The starting design is a 93-residue minibinder against a CsoR family transcriptional regulator. All structures and binding effects described here are computed, not measured.

Target sequence: MEPVVEQSGNTEEHEACQRTSHHSEKMKNNLITRLNRIEGQIRGIKGMIDRDVYCDNILNQIAAVQSALNSVGRLLLEGHMKSCVIERIQEGDNEVIDELLKTMNKLMK

Starting binder: NRLRRKAKRKLRRVMRFLEENGSNVMQYSKAQIRELLRLAEELEEAGEEYLKEVLEAKEAGEDVAEEEIDEPEFYAVMGIFFARIARILLKMA

Computed backbone of the complex, before any changes:
Amino acid sequence: MEPVVEQSGNTEEHEACQRTSHHSEKMKNNLITRLNRIEGQIRGIKGMIDRDVYCDNILNQIAAVQSALNSVGRLLLEGHMKSCVIERIQEGDNEVIDELLKTMNKLMK
Amino acid sequence: NRLRRKAKRKLRRVMRFLEENGSNVMQYSKAQIRELLRLAEELEEAGEEYLKEVLEAKEAGEDVAEEEIDEPEFYAVMGIFFARIARILLKMA
Repeated sequence: MEPVVEQSGNTEEHEACQRTSHHSEKMKNNLITRLNRIEGQIRGIKGMIDRDVYCDNILNQIAAVQSALNSVGRLLLEGHMKSCVIERIQEGDNEVIDELLKTMNKLMK
Repeated sequence: NRLRRKAKRKLRRVMRFLEENGSNVMQYSKAQIRELLRLAEELEEAGEEYLKEVLEAKEAGEDVAEEEIDEPEFYAVMGIFFARIARILLKMA
């Protein structure tokens, strides 16, 4: 990243996350693809509103976008749990489970 | 969907267990760790059951959105993950 040129300590934590990167890389590409699709869906909703499309059709598309965003959130959480949460628990981090519970509650509503 | 409700309930049981017993899992007794493991395995099974139902519907030709697969997969993965935590904690206890 151009603004951050510091390469402190050979970035061991960064390299550990990259060791799971094949699965994480595939997940990253999947998430971006899903977000690109969601952008198109939102543009479609704007067009439907502009054309006075029947409200029920617009609301169905909104529900589809909501479901797609929820899936992005679930996949992000899965990646986070797989990559970093175990390490933080083993290091005695007392807050990681509380943070996880808060996030899971938001996703399950 | 009955299996969806079951999987959600099993995940909520894990979450409630962690809320009630505290989030510092490194201080859990062996009894607490074994209970977490039991709850996690039940969640994994419920998630796999739900995932199987959704995949069978897709195989049968139903229009199954990608998100309809992602949700049961999430429950199964959460079960696997919490079971892994519990097993690590048992080795350390």

The binder's first and third helices cover a hydrophobic target surface that includes Met81, Ile86, Leu101 and Met104. Acidic residues early in the third helix face target Arg34, Arg37 and Arg74. Below, residues belong to the binder unless marked as the target's.

## Design 1: E71D + F81W

Glu71 forms a salt bridge with target Arg74, and Phe81 rests on target Met81, Val85 and Ile86. The predicted binding outlook is neutral, so the starting design stays. Asp71 keeps the bridge and Trp81 covers a similar patch, suggesting that both preserve the essential chemistry.

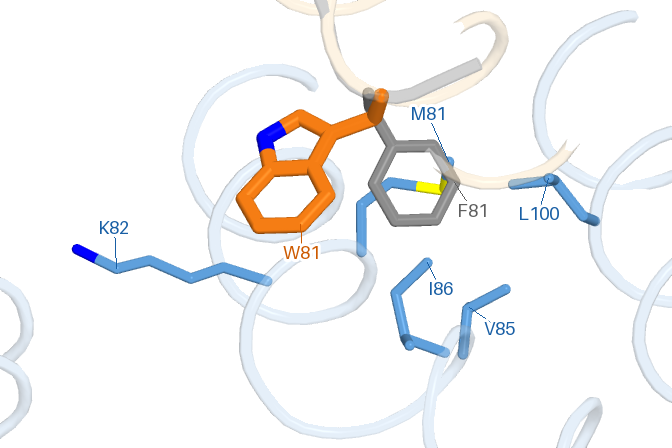
F81W near target Met81, Lys82, Val85 and Ile86, with the old side chain gray, the new one orange and target residues blue. Each close-up shows one of several predicted models, with close polar atoms joined by dashes; the discussion ignores those that don't recur across predictions.

## Design 2: E67R + F82N

Glu67 touches target Ser67, Ala68 and Ser71, while Phe82 meets target Met81, Leu100 and Met104. With these edits, the binder's hold is expected to loosen sharply. Arg67 hydrogen-bonds to target Ser67, but Asn82 makes no lasting contact, so a lost hydrophobic anchor may contribute.

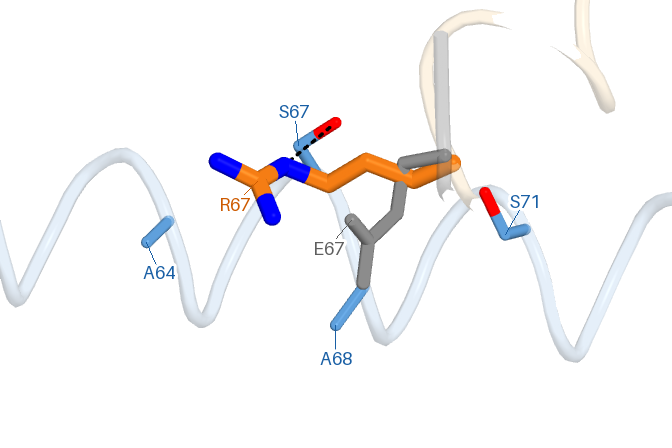
E67R near target Ser67, Ala68 and Ser71.

## Design 3: V25A + F74M

Loop residue Val25 grazes target Ile89 and Ile97, and Phe74 lies against target Arg74, Leu77 and Glu78. The variant is predicted to bind much less strongly than the best design so far. Ala25 remains peripheral and Met74 reaches only target Arg74, suggesting that the ring fills this site better.

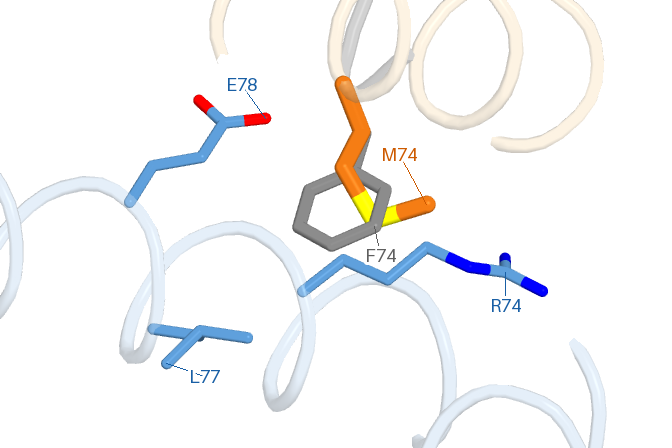
F74M beside target Arg74, Leu77 and Glu78.

## Design 4: L11M + E71K

Leu11, in the first helix, contacts target Met104 and Met108, while Glu71 pairs with target Arg74. The computed binding outlook is negative. Met11 keeps both contacts but Lys71 loses the bridge, making charge reversal the likelier cause.

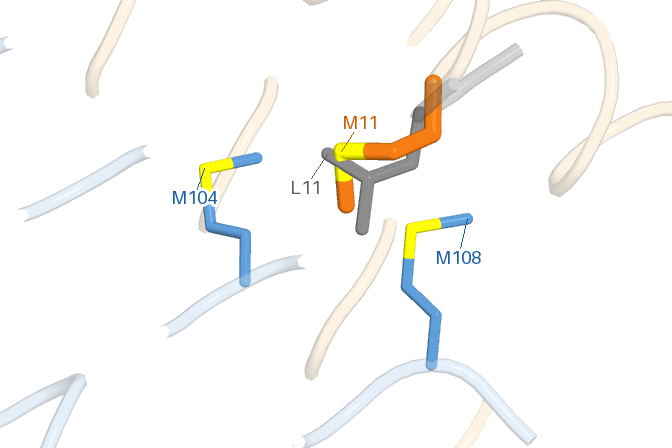
L11M beside target Met104 and Met108.

## Design 5: V25L + F82R

Val25 sits at the interface's edge, and Phe82 among hydrophobic target residues. Once both are replaced, the predicted hold loosens greatly. No reliable bound structure emerges, though burying arginine's charge is plausibly costly.

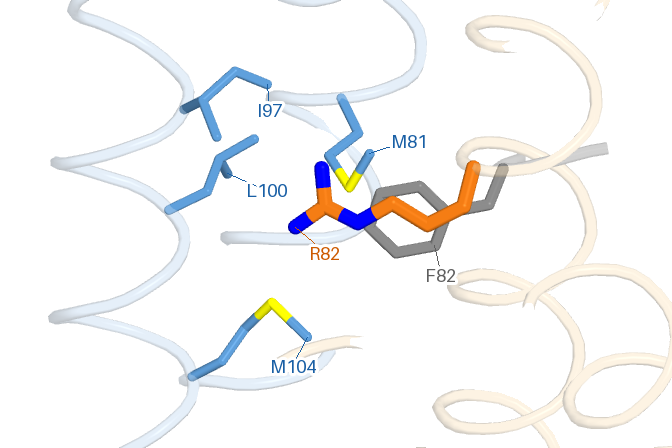
F82R with target Met81, Leu100 and Met104.

## Design 6: D70G + E71R

Asp70 pairs with target Arg34 and hydrogen-bonds to target Ser71, while Glu71 pairs with target Arg74. Modelled binding is far weaker than for the best design so far. Both replacements merely brush target Arg74, and Glu66 loses its bridge to target Arg37, pointing to broken charge pairing.

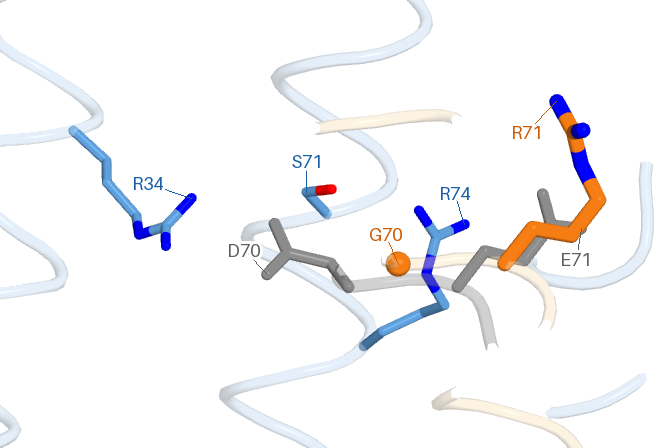
D70G + E71R near target Arg34, Ser71 and Arg74.

## Design 7: L11Y + D70H

Leu11 meets target Met104 and Met108, and Asp70 engages target Arg34 and Ser71. The predicted binding outlook is strongly negative. The binder's placement is too uncertain for contacts to explain why.

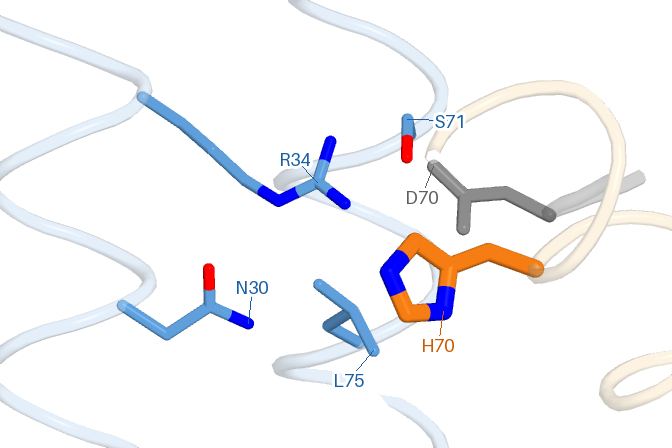
D70H with target Arg34 and Ser71.

## Design 8: L11V + I85E

Leu11 spans target Met104 and Met108, while Ile85 touches target Ile86 and Ile89. With this pair present, the hold is expected to loosen. Val11 keeps only target Met108, and Glu85 only target Ile89. Shorter reach and added charge may both suit this nonpolar surface poorly.

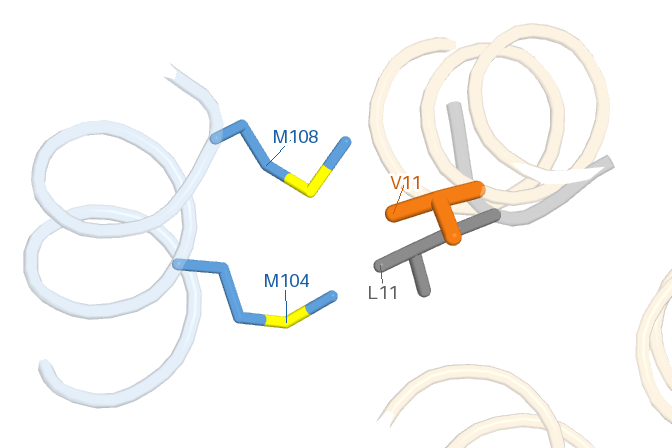
L11V beside target Met104 and Met108.

## Design 9: L18M + E66V

Leu18 contacts target Ile97 and Leu101, and Glu66 bridges to target Arg34 and Arg37. The variant is predicted to bind about as strongly as the starting design, which is retained. Met18 keeps target Ile97, and Val66 rests on target Arg34 without either bridge, suggesting that these bridges are dispensable.

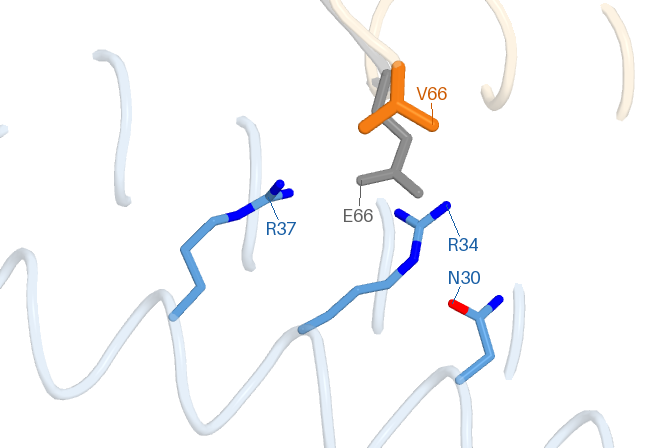
E66V near target Arg34 and Arg37.

## Design 10: E67F + D70T

Glu67 lies along target Ser67, Ala68 and Ser71, while Asp70 pairs with target Arg34. The computed binding outlook is strongly negative. Phe67 touches only target Ser67. Thr70 hydrogen-bonds to target Ser71 and Arg74, which apparently cannot offset the salt bridges lost at binder positions 70 and 71.

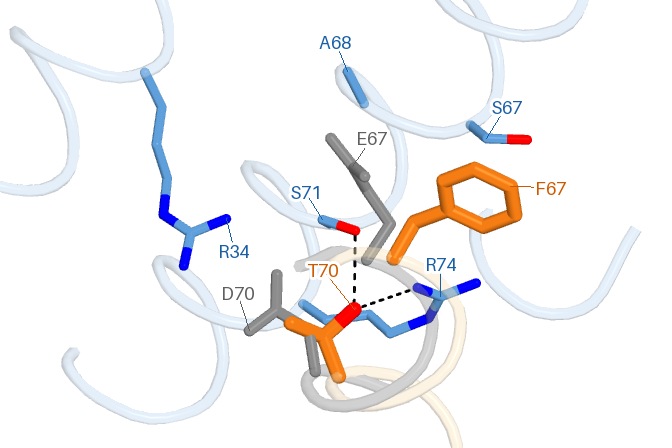
E67F + D70T near target Arg34, Ser67, Ser71 and Arg74.

## Design 11: M15Q + E71H

Met15 nestles among target Leu101, Met104, Asn105 and Met108, and Glu71 pairs with target Arg74. Given these edits, the modelled hold loosens greatly. Gln15 and His71 hydrogen-bond to target Asn105 and Glu78, respectively. Lost bridges to target Arg74 and Arg34, together with reduced hydrophobic contact, probably outweigh those gains.

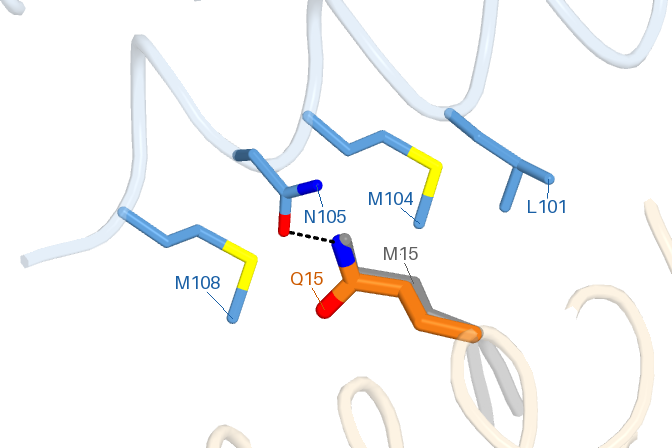
M15Q among target Leu101, Met104, Asn105 and Met108.

## Design 12: L18P + E67L

Leu18 touches target Ile97 and Leu101, while Glu67 meets target Ser67, Ala68 and Ser71. Predicted binding is weaker than for the best design so far. Pro18 loses target Ile97 and Leu67 loses target Ser71. Proline may also distort the first helix.

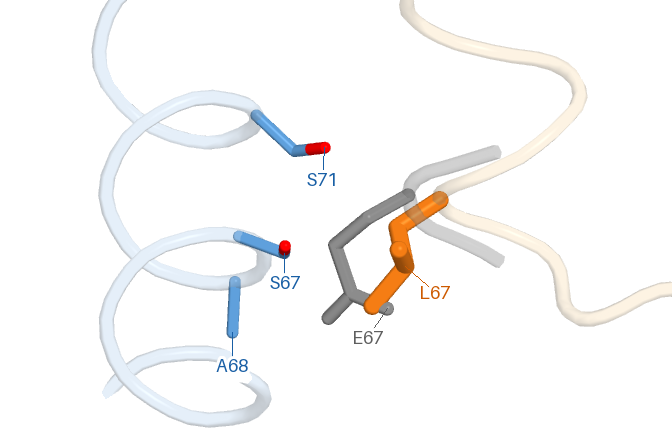
E67L near target Ser67, Ala68 and Ser71.

## Design 13: M15H + E67Q

Met15 occupies the patch around target Met104, and Glu67 the patch around target Ala68. The predicted binding outlook is negative. His15 keeps its neighbors and adds hydrogen bonds to target Asn105 and the backbone of target Leu101, while Gln67 loses target Ser71. Burying a polar ring may cost more than those bonds return.

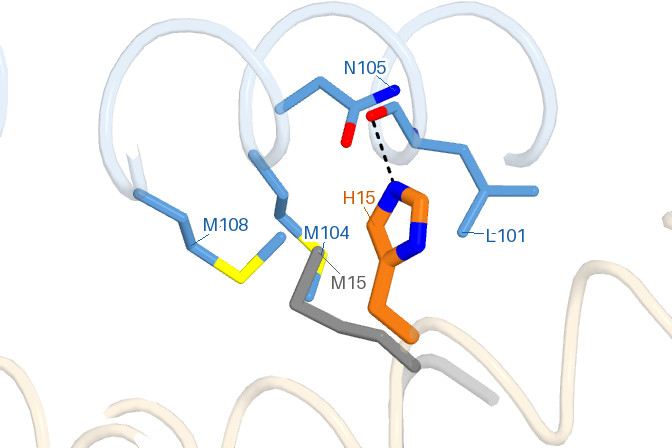
M15H among target Leu101, Met104, Asn105 and Met108.

## Design 14: S23G + M92K

Loop residue Ser23 touches target Ile97 and hydrogen-bonds to target Asp98, while Met92, at the third helix's end, has no stable partner. With both edits, the hold is expected to tighten, making this the best design so far. Gly23 bonds to target Asp98 through its own backbone, and Lys92 bonds to the backbone of target Gln90. Glycine's conformational freedom, lysine's new bond or both may help.

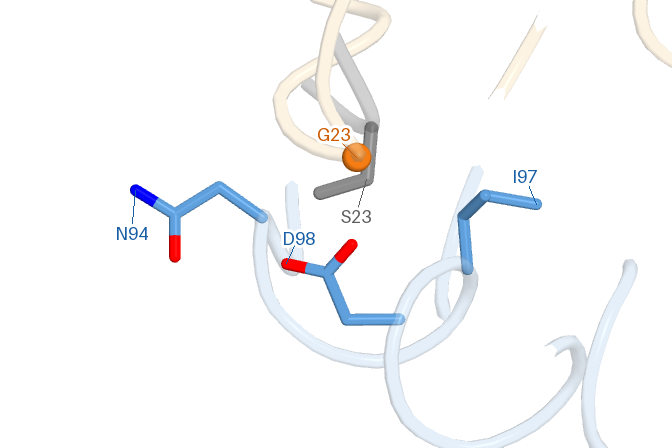
S23G near target Asn94, Ile97 and Asp98.

## Design 15: L18I + E66W

In design 14, Leu18 contacts target Ile97 and Leu101, and Glu66 bridges to target Arg34 and Arg37. The variant is predicted to bind much less strongly than that parent. Ile18 keeps both contacts, while Trp66 lies against target Arg34, Arg37 and Ala68. Since valine is tolerated here in design 9, bulk seems a likelier problem than lost charge alone.

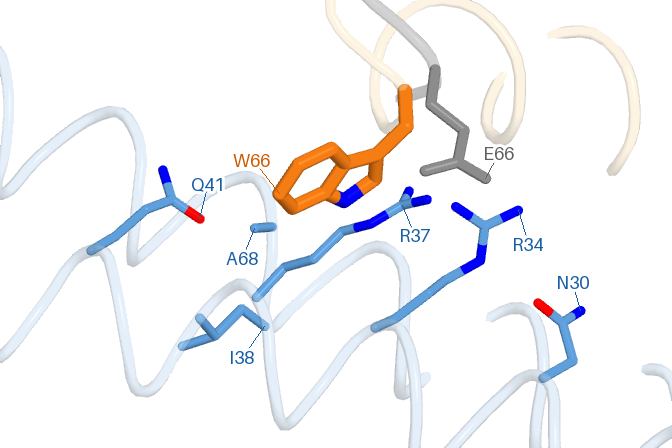
E66W near target Arg34, Arg37 and Ala68.

## Design 16: E66W + K92T

Glu66 pairs with target Arg34 and Arg37, and Lys92 bonds to target Gln90. Against design 14, the computed binding outlook is strongly negative. Trp66 meets target Arg34, Ala68 and Ser71, Thr92 finds no steady partner, and Gly23 loses its hydrogen bond. Tryptophan is again suspect, though no design isolates it.

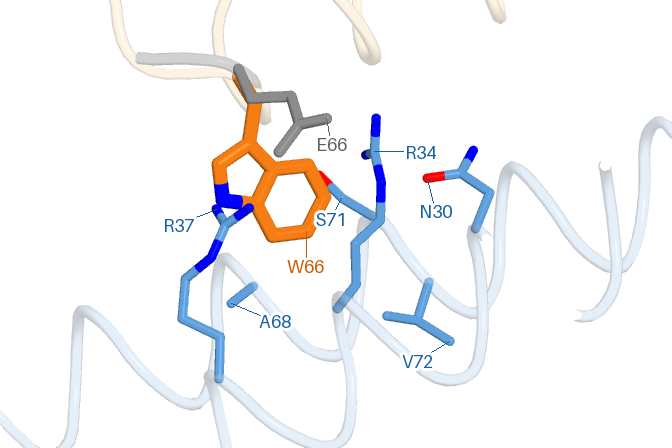
E66W near target Arg34, Ala68 and Ser71.

## Design 17: R12F + F81A

In design 14, Arg12 only grazes target Met108, while Phe81 contacts target Met81, Lys82 and Ile86. With these edits added, the predicted hold tightens, and both are kept. Phe12 settles against target Met108, Ala81 retains only target Met81, and Phe74 also reaches target Met108. Better coverage of that methionine may help, as may room freed by alanine, but the two effects cannot be separated.

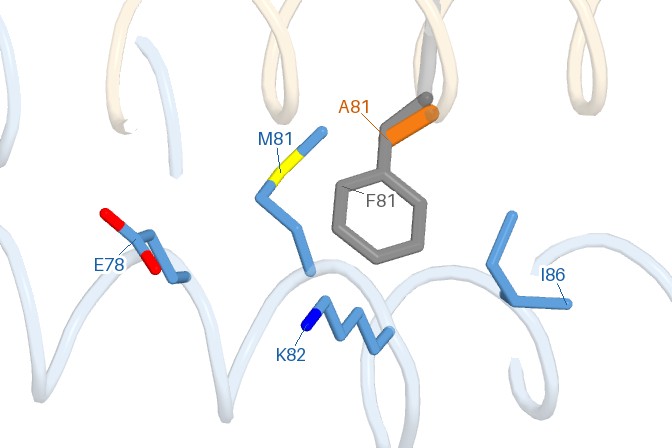
F81A near target Met81, Lys82 and Ile86.

## The final design and its interface

Design 17 is the best overall, carrying R12F + S23G + F81A + M92K. It is predicted to bind far better than the starting design, with a confidently modelled interface.

Final binder: NRLRRKAKRKLFRVMRFLEENGGNVMQYSKAQIRELLRLAEELEEAGEEYLKEVLEAKEAGEDVAEEEIDEPEFYAVMGIAFARIARILLKKA

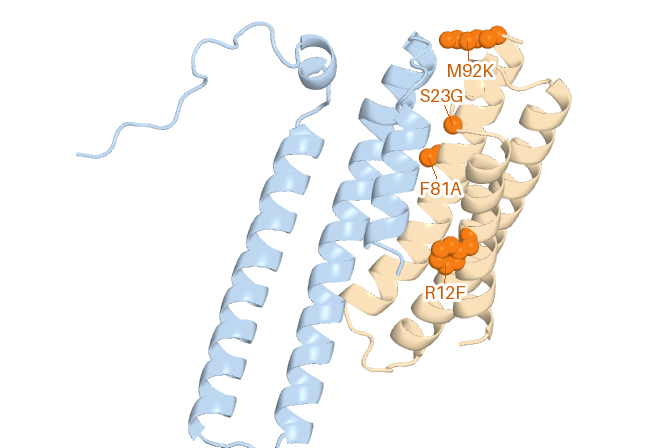
The final complex, with the target pale blue, the binder pale orange and side chains that differ from the start as orange spheres.

The predictions favor a hydrophobic face flanked by an acidic patch, although paired edits leave individual roles inferred. Nonpolar Leu11, Phe12, Met15 and Leu18 cover the target from Ile97 to Met108, while Phe74, Met78, Phe82 and Ile85 extend that face around target Leu77, Met81 and Ile86. Aspartate at binder position 70 and either acid at 71 suit target Arg34 and Arg74. Binder position 81 needs no large ring, and Gly23 with Lys92 is favored for hydrogen bonding at the rim.

The predictions disfavor designs that put polar side chains at binder positions 15, 82 or 85, remove the acid at 70 or 71, or replace Glu67 or Phe74. They also argue against proline at 18 and tryptophan at 66, and against trading hydrophobic packing or the salt bridges at 70 and 71 for extra hydrogen bonds.